# Fitting an antibody around a helix-end arginine in a DUF6894 protein

An arginine stood at the end of a helix in the target, a DUF6894 domain-containing protein from the Rhizobium/Agrobacterium group. In the starting model, both chains of an antibody Fv met it, while the heavy chain also reached along the acidic helix and onto nearby strands. All structures and binding effects here were computed, not measured, and may be mistaken.

Target: MPHFYFHLATNGVVERDAEGIAFDTLEAAKLDAESSLFEMASEALARGKKPDVRSIDITDSAGTILAKVVLDQAG

Starting Fv: VH: EVQLVESGGGLVKPGGSLRLSCAASGFTFSLYEMNWVRQAPGKGLEWVGRIDSKSNGGPTDYAAPVKGRFTISRDDSKNTLYLQMNSLKSEDTAVYYCTTEMYNKFRRTYESYWGQGTLVTVSS VL: QSVLTQPPSVSGAPGQRVTISCTGSSSNIGGGFDVYWYQQLPGTAPKLIIYGNKPGSSGVPDRFSASKSGPSASLAITGLQAEDEADYYCQSVDLSLGLGEVFGTGTKVTVL

Backbone model:
């Protein structure tokens, strides 16, 4: 089962994922990344906080970018 | 591994000043809002204030009892959060914690991280 | 009101259910914001155990649960165990404080 690495990006600052997550396919990894971004935005609003514009770069273990996932604007 | 380590606590006279530091490691410090929370001995938790990430402009917010006397700042190049405390009063005596929250993508939940705290005693 | 009100203590025998109330106002819990629950074991920093209805860290037993209604919230511990003996704090944001944070007064849980 391949590992996918989810690197969190905000305004050009990237927080790298050294651990990775196993998924059967890139499409499963993309859906998980989308769900994670939605959860971050929903929790910010529930706390009365300003949501950040964030994205996730999905890479393999060598750092090759396989997909970029962004949170669409609400509304 | 995420770690937060407070330092700079000690004994200070009323009206004095003290600067606390919180050294952060194991995460990209600049992305996260940081908070100060205090706990007087034998008492409950009290929020002191926060500083947002630089990506959100770095605004600060303070609890009413400390507004105008305390200043929160951060140095992202040193991964360090600061609390400057001026015009200290006996009611400021407390253990001071720095804390943050991070989304854990494996568990799909936010997790909080706290330092061990540093004791400030304001006494004549 | 700048705090959330909790009972000073609750107690139960092992295996029992205890609940901890957290009463706020329309400017905080009643405004629809999530309620955070912290556990503080003696001599340690607080630990987020639940926010909203979700566990706040790994290893939080599913016997911890939370709910809210209007300006009030409740933490429930079922199957009470000796290791649950701790201080518990609720927390929310408050509109009248410019979305500043407010903690509850704290509740000591004693296991008999």

H: and L: mark the antibody's heavy and light chains, numbered sequentially rather than by an antibody scheme; target residues have no prefix. Each variant was built on and compared with the baseline, the best design up to that point.

## CDR-H3 along the helix

The first variant, H:Y110E, replaced a tyrosine that lay against M40 and E43 and hydrogen-bonded to the M40 backbone. It was predicted to be damaging, and no reliable binding arrangement emerged. Glutamate probably gave up the ring's packing while bringing negative charge close to E43.

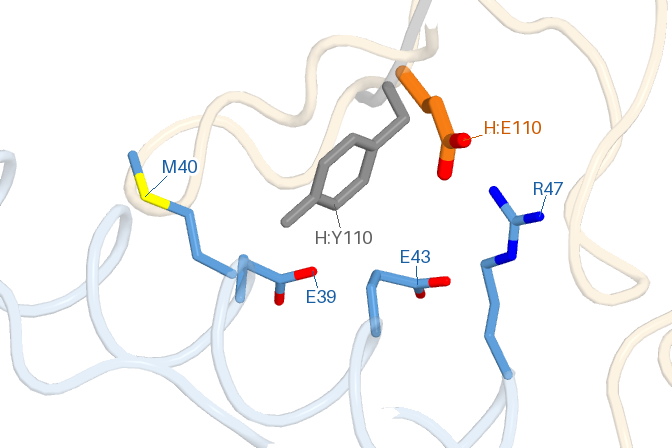
H:Y110E overlaid on the baseline pose near M40 and E43, with the old side chain gray, the new one orange and target residues blue. The close-ups each come from a single predicted structure, whose polar contacts are dashed; the text goes by what most predictions agree on, which may be fewer bonds.

Next came H:L31F, H:Y103V and H:F106I together. H:L31 had touched T10, V13 and E15; H:Y103 had rested on S36, E39 and M40; and H:F106 had met G20 and I21. The combination was predicted to be damaging and left the pose uncertain. Lost aromatic packing may have contributed, but no mutation could be singled out.

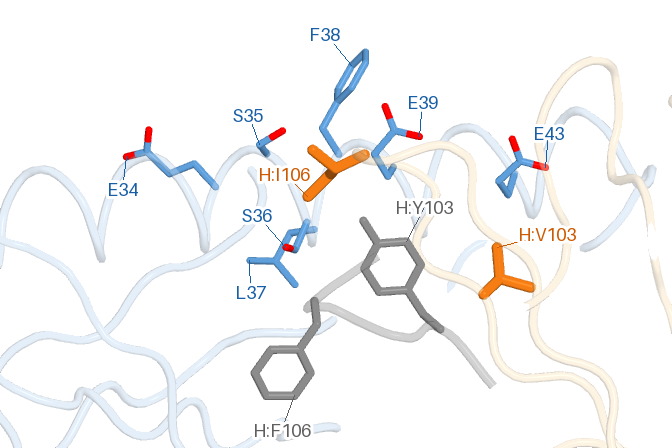
H:F106I and H:Y103V overlaid on the baseline pose beside target residues including S36 and E39.

## Around R47 and the flanks of the site

H:E101V removed a CDR-H3 glutamate that formed a salt bridge with R47, the helix-end arginine. The change was predicted to be strongly advantageous and entered the baseline. Valine only grazed R47, and L:D34 gained contact with E43, although H:R108 lost its hydrogen bond to S35 and L:L99 eased off G48. Since L:E101 also paired with R47, the heavy-chain acid may have been redundant and costly to bury near E43.

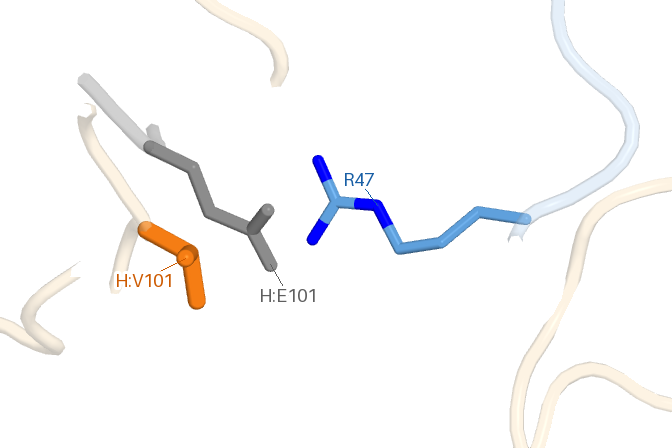
H:E101V beside R47.

The next variant combined H:L31S, H:Y110I and L:Y51P. The leucine had contacted V13 and E15, H:Y110 had covered M40 and E43, and the framework residue L:Y51 had leaned on E43. This set was predicted to be severely damaging, with no dependable pose. Smaller side chains presumably sacrificed packing, and proline may have distorted the framework.

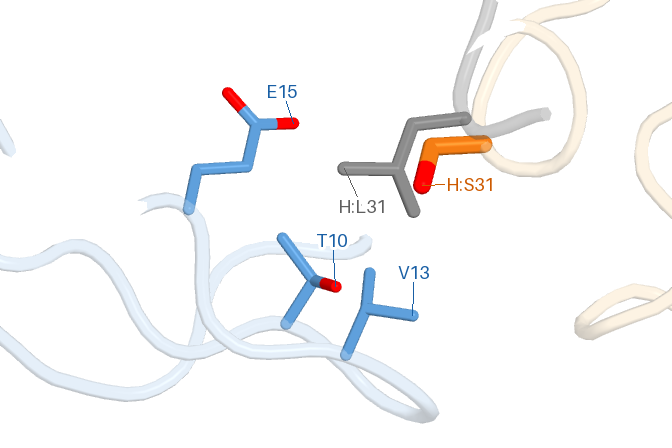
H:L31S near T10, V13 and E15.

In CDR-L3, L:L99M altered a leucine that only brushed R47, G48 and K49. It was predicted to be highly damaging. Methionine settled against G48 and H:R108 regained its bond to S35, while L:D34 lost contact with E43. These small shifts did not explain so large a penalty.

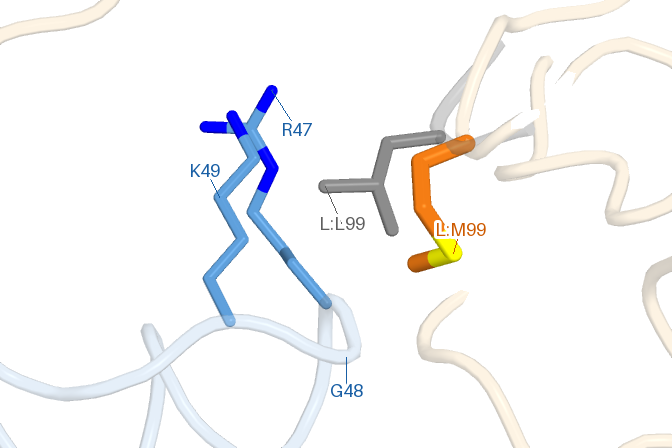
L:L99M beside R47, G48 and K49.

H:R108S, L:F33E and L:Y36R were then tried together. H:R108 had formed a salt bridge with D32, L:F33 had lain over R47 and G48, and L:Y36 had hydrogen-bonded to E43 and R47. The variant was predicted to be very damaging and could not be placed with confidence. Losing the D32 pairing, removing the rings around R47 or setting arginine against arginine could each have mattered.

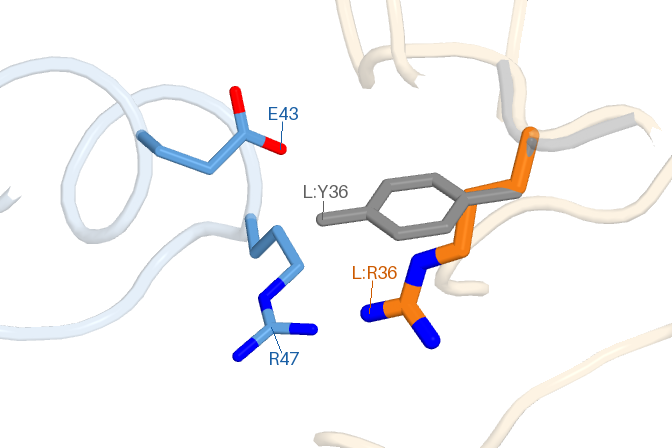
L:Y36R overlaid on the baseline pose near E43 and R47.

## The acidic face of the helix

L:K54R exchanged a CDR-L2 lysine that was salt-bridged to E39. It was predicted to be tolerated, with essentially no change, so lysine stayed. Arginine touched E39 without the salt bridge, perhaps trading the close ion pair for packing while retaining a suitable charge.

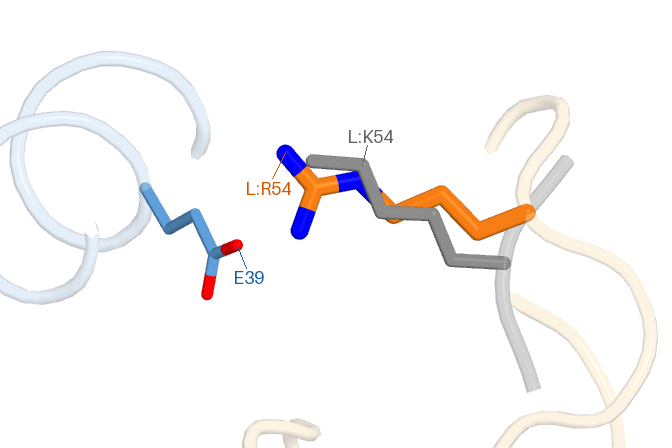
L:K54R beside E39.

H:R108I changed only the arginine that packed and paired with D32. This mutation was predicted to be severely damaging, and the pose became unreliable. Short, branched and uncharged, isoleucine could not form the salt bridge, which suggested that D32 needed a long, positive partner.

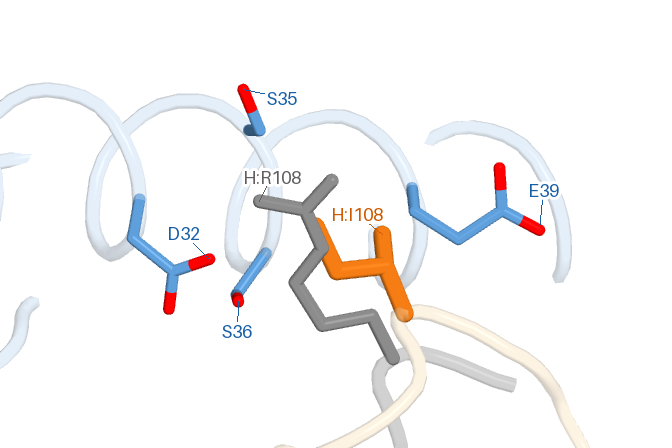
H:R108I near D32, S35, S36 and E39.

## The strand patch and the rim of the helix

In CDR-H1, H:L31M replaced the leucine resting on V13 and E15. Methionine was predicted to be advantageous and was carried forward. It kept those contacts and also reached L8, probably because its flexible, unbranched chain could extend into the hydrophobic patch. Rigid phenylalanine and small serine might have fitted less well, though neither had been tried alone.

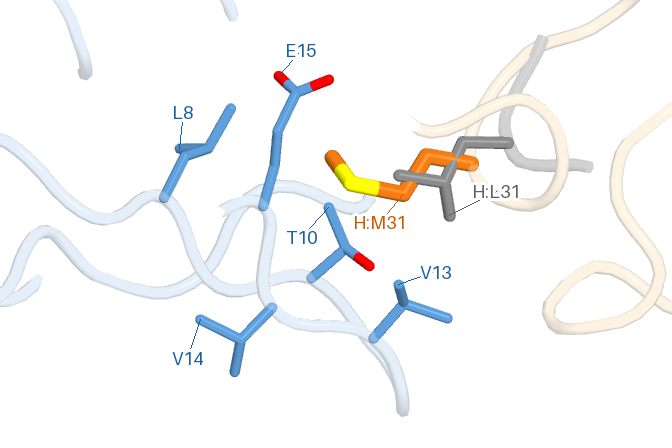
H:L31M among L8, T10, V13, V14 and E15.

Another variant carried H:R108D, H:Y110G and L:E101N. The original residues had paired with D32, covered M40 and E43, and paired with R47, respectively. Together the mutations were predicted to be heavily damaging, and no trustworthy pose remained. Any of them might have been responsible: aspartate would repel D32, glycine offered no side chain, and asparagine lacked the charge to balance R47.

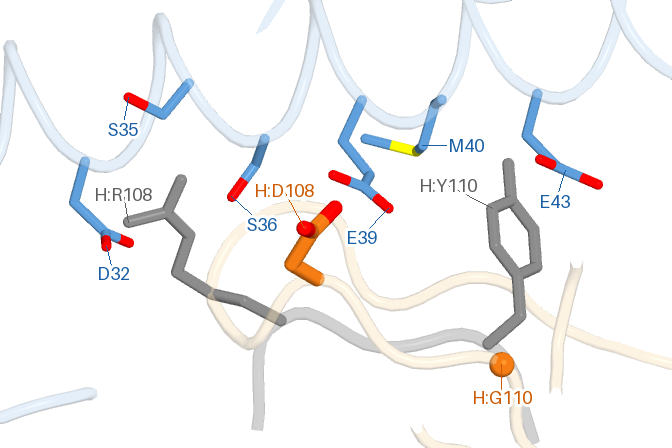
H:Y110G and H:R108D overlaid on the baseline pose near D32, M40 and E43.

H:S53T was combined with L:Y36E and L:L99H. The serine had been in marginal contact with D52, the tyrosine had bonded to E43 and packed against E43 and R47, and the leucine had touched K49. This variant was predicted to be strongly damaging.

Threonine still only skimmed D52, but L:E36 and L:D34 formed salt bridges with R47, and histidine bonded to the G48 backbone. Meanwhile, H:N56 lost its hydrogen bond to D52, H:Y103 its bond to S36, and H:K105 its salt bridge with D17. The new light-chain contacts may have come at the expense of the heavy chain's fit.

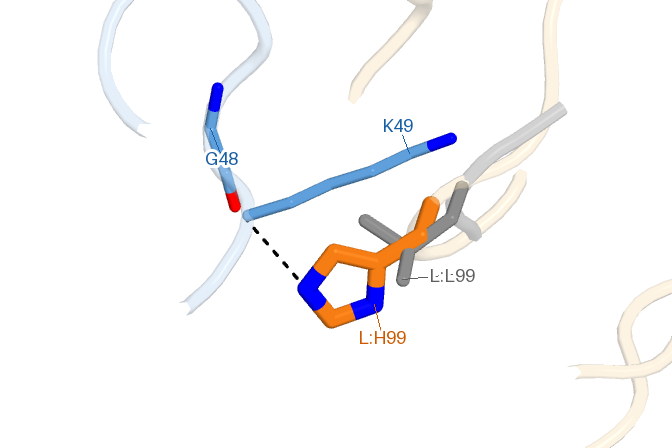
L:L99H beside G48 and K49.

## The interface tyrosines

H:Y32F, H:Y110V and L:Y36F each replaced a tyrosine, hydrogen-bonded respectively to E15, the M40 backbone and E43. The trio was predicted to be very damaging and yielded no convincing pose. Phenylalanine retains the ring without its hydroxyl, while valine retains neither, so lost bonds and lost packing were both plausible causes.

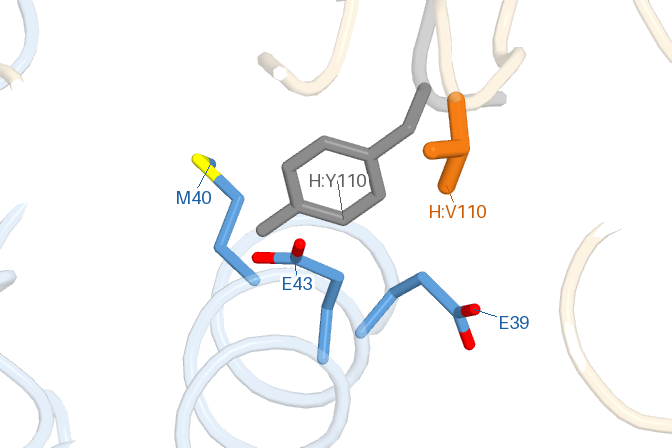
H:Y110V near E39, M40 and E43.

H:Y32R changed only the tyrosine that packed against and bonded to E15. It was predicted to be damaging. Arginine formed a salt bridge with E15, but H:T28 lost its backbone hydrogen bond to that residue and H:M31 lost contact with L8. The ring and hydroxyl of tyrosine apparently positioned CDR-H1 better than a charge pair did.

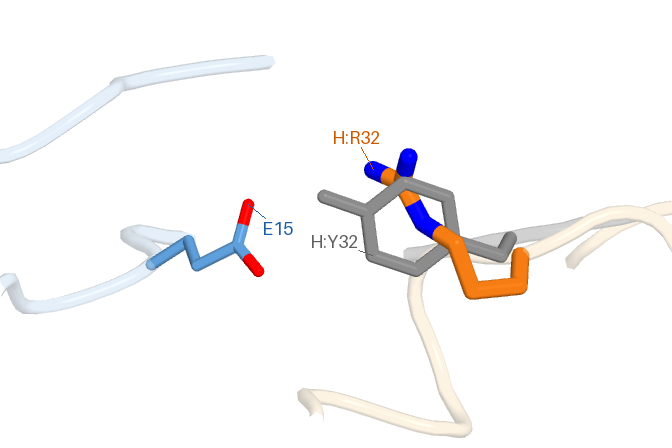
H:Y32R beside E15.

## Between helix and sheet, and the outer contacts

The next variant brought together H:K105Y, H:R108K and L:D34E. H:K105 had touched F6 and I21 and paired with D17, while H:R108 had paired with D32. L:D34 had sat near the like-charged E43 and made backbone hydrogen bonds with A46 and R47. The combination was predicted to be highly advantageous and became the baseline.

H:Y105 gave up D17 but nestled against F6, I21, S36 and I56, hydrogen-bonding to D32 and the A33 backbone. H:K108 preserved the D32 salt bridge and bonded to S36, and L:E34 kept the backbone bonds. Elsewhere, H:S55 gained a backbone bond to N11, H:Y110 lost its bond to M40, and H:N56 lost its bond to target D52, which now lay near the like-charged H:D52. Tyrosine plausibly suited this hydrophobic pocket with a polar edge, but the gain could only be assigned to the whole set.

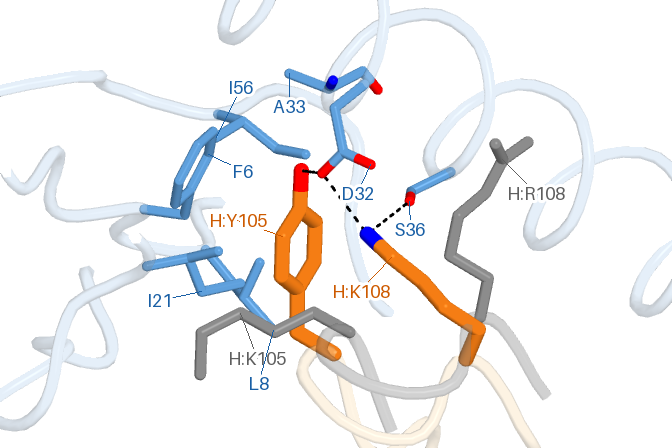
H:K105Y and H:R108K among F6, I21, D32, A33, S36 and I56.

H:Y32F and H:Y110V then returned, this time with L:Y36H. H:Y32 had bonded to E15 and touched D52, H:Y110 had rested on M40 and E43, and L:Y36 had bonded to E43 while lying against R47. The variant was predicted to be severely damaging, again without a credible pose. With H:Y110's hydrogen bond already gone from the baseline, any harm at that position more likely reflected lost packing.

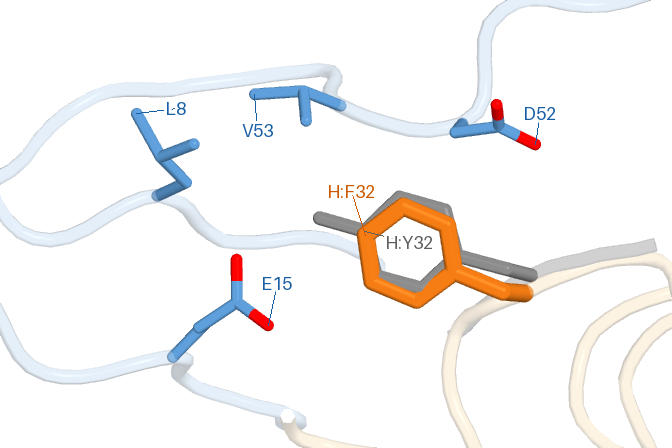
H:Y32F overlaid on the baseline pose near L8, E15, D52 and V53.

H:T28Y was tried with H:N56D and H:F106A. The threonine had bonded to E15 through both side chain and backbone, the asparagine had touched K50 and bonded to R54, and the phenylalanine had only grazed E19 and I21. These mutations were predicted to be damaging.

H:Y28 reached V14 but kept only the backbone bond to E15, H:D56 paired with R54 while approaching the acidic D52, and alanine scarcely met I21. H:Y103 also lost its bond to S36, and L:F33 its contact with G48. Repulsion and lost contacts may have outweighed the new salt bridge.

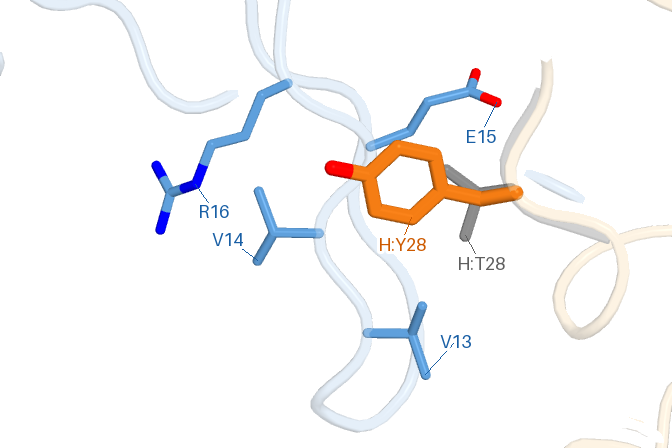
H:T28Y beside V13, V14, E15 and R16.

## What the target asked of a binder

The best design carried H:L31M, H:E101V, H:K105Y, H:R108K and L:D34E. It was predicted to be strongly advantageous relative to the start, with a confidently modelled interface.

Final Fv: VH: EVQLVESGGGLVKPGGSLRLSCAASGFTFSMYEMNWVRQAPGKGLEWVGRIDSKSNGGPTDYAAPVKGRFTISRDDSKNTLYLQMNSLKSEDTAVYYCTTVMYNYFRKTYESYWGQGTLVTVSS VL: QSVLTQPPSVSGAPGQRVTISCTGSSSNIGGGFEVYWYQQLPGTAPKLIIYGNKPGSSGVPDRFSASKSGPSASLAITGLQAEDEADYYCQSVDLSLGLGEVFGTGTKVTVL

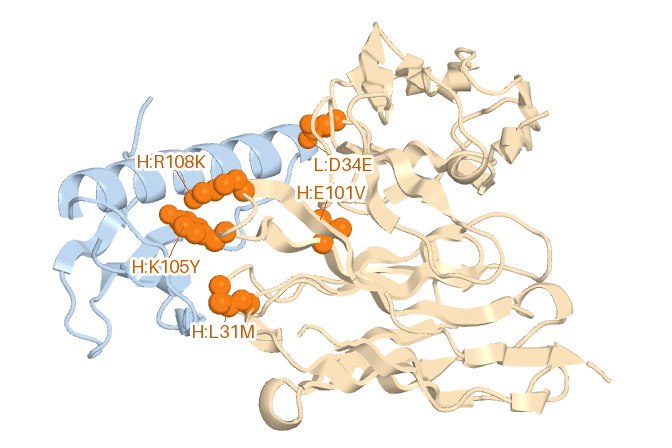
The final complex, with the target pale blue, the binder pale orange and side chains differing from the start shown as orange spheres.

Along the helix, the predictions favored a long, positive side chain at H:108 for D32 and tyrosine at H:110 over M40 and E43; lysine and arginine served equally at L:54 opposite E39. On the strands, they favored flexible methionine at H:31 reaching L8 and tyrosine at H:32 bonding to E15. Tyrosine at H:105 filled the pocket by F6, I21 and I56, though its support came from a combined variant.

Around R47, the predictions favored neutral valine at H:101, with leucine kept at L:99. L:E101 supplied the counter-charge and L:F33 and L:Y36 the aromatic cover, although these, like H:Y103 on the helix, were never changed alone. The predictions argued against crowding this region with acids, removing the positive charge facing D32, or trading a well-packed tyrosine for a salt bridge.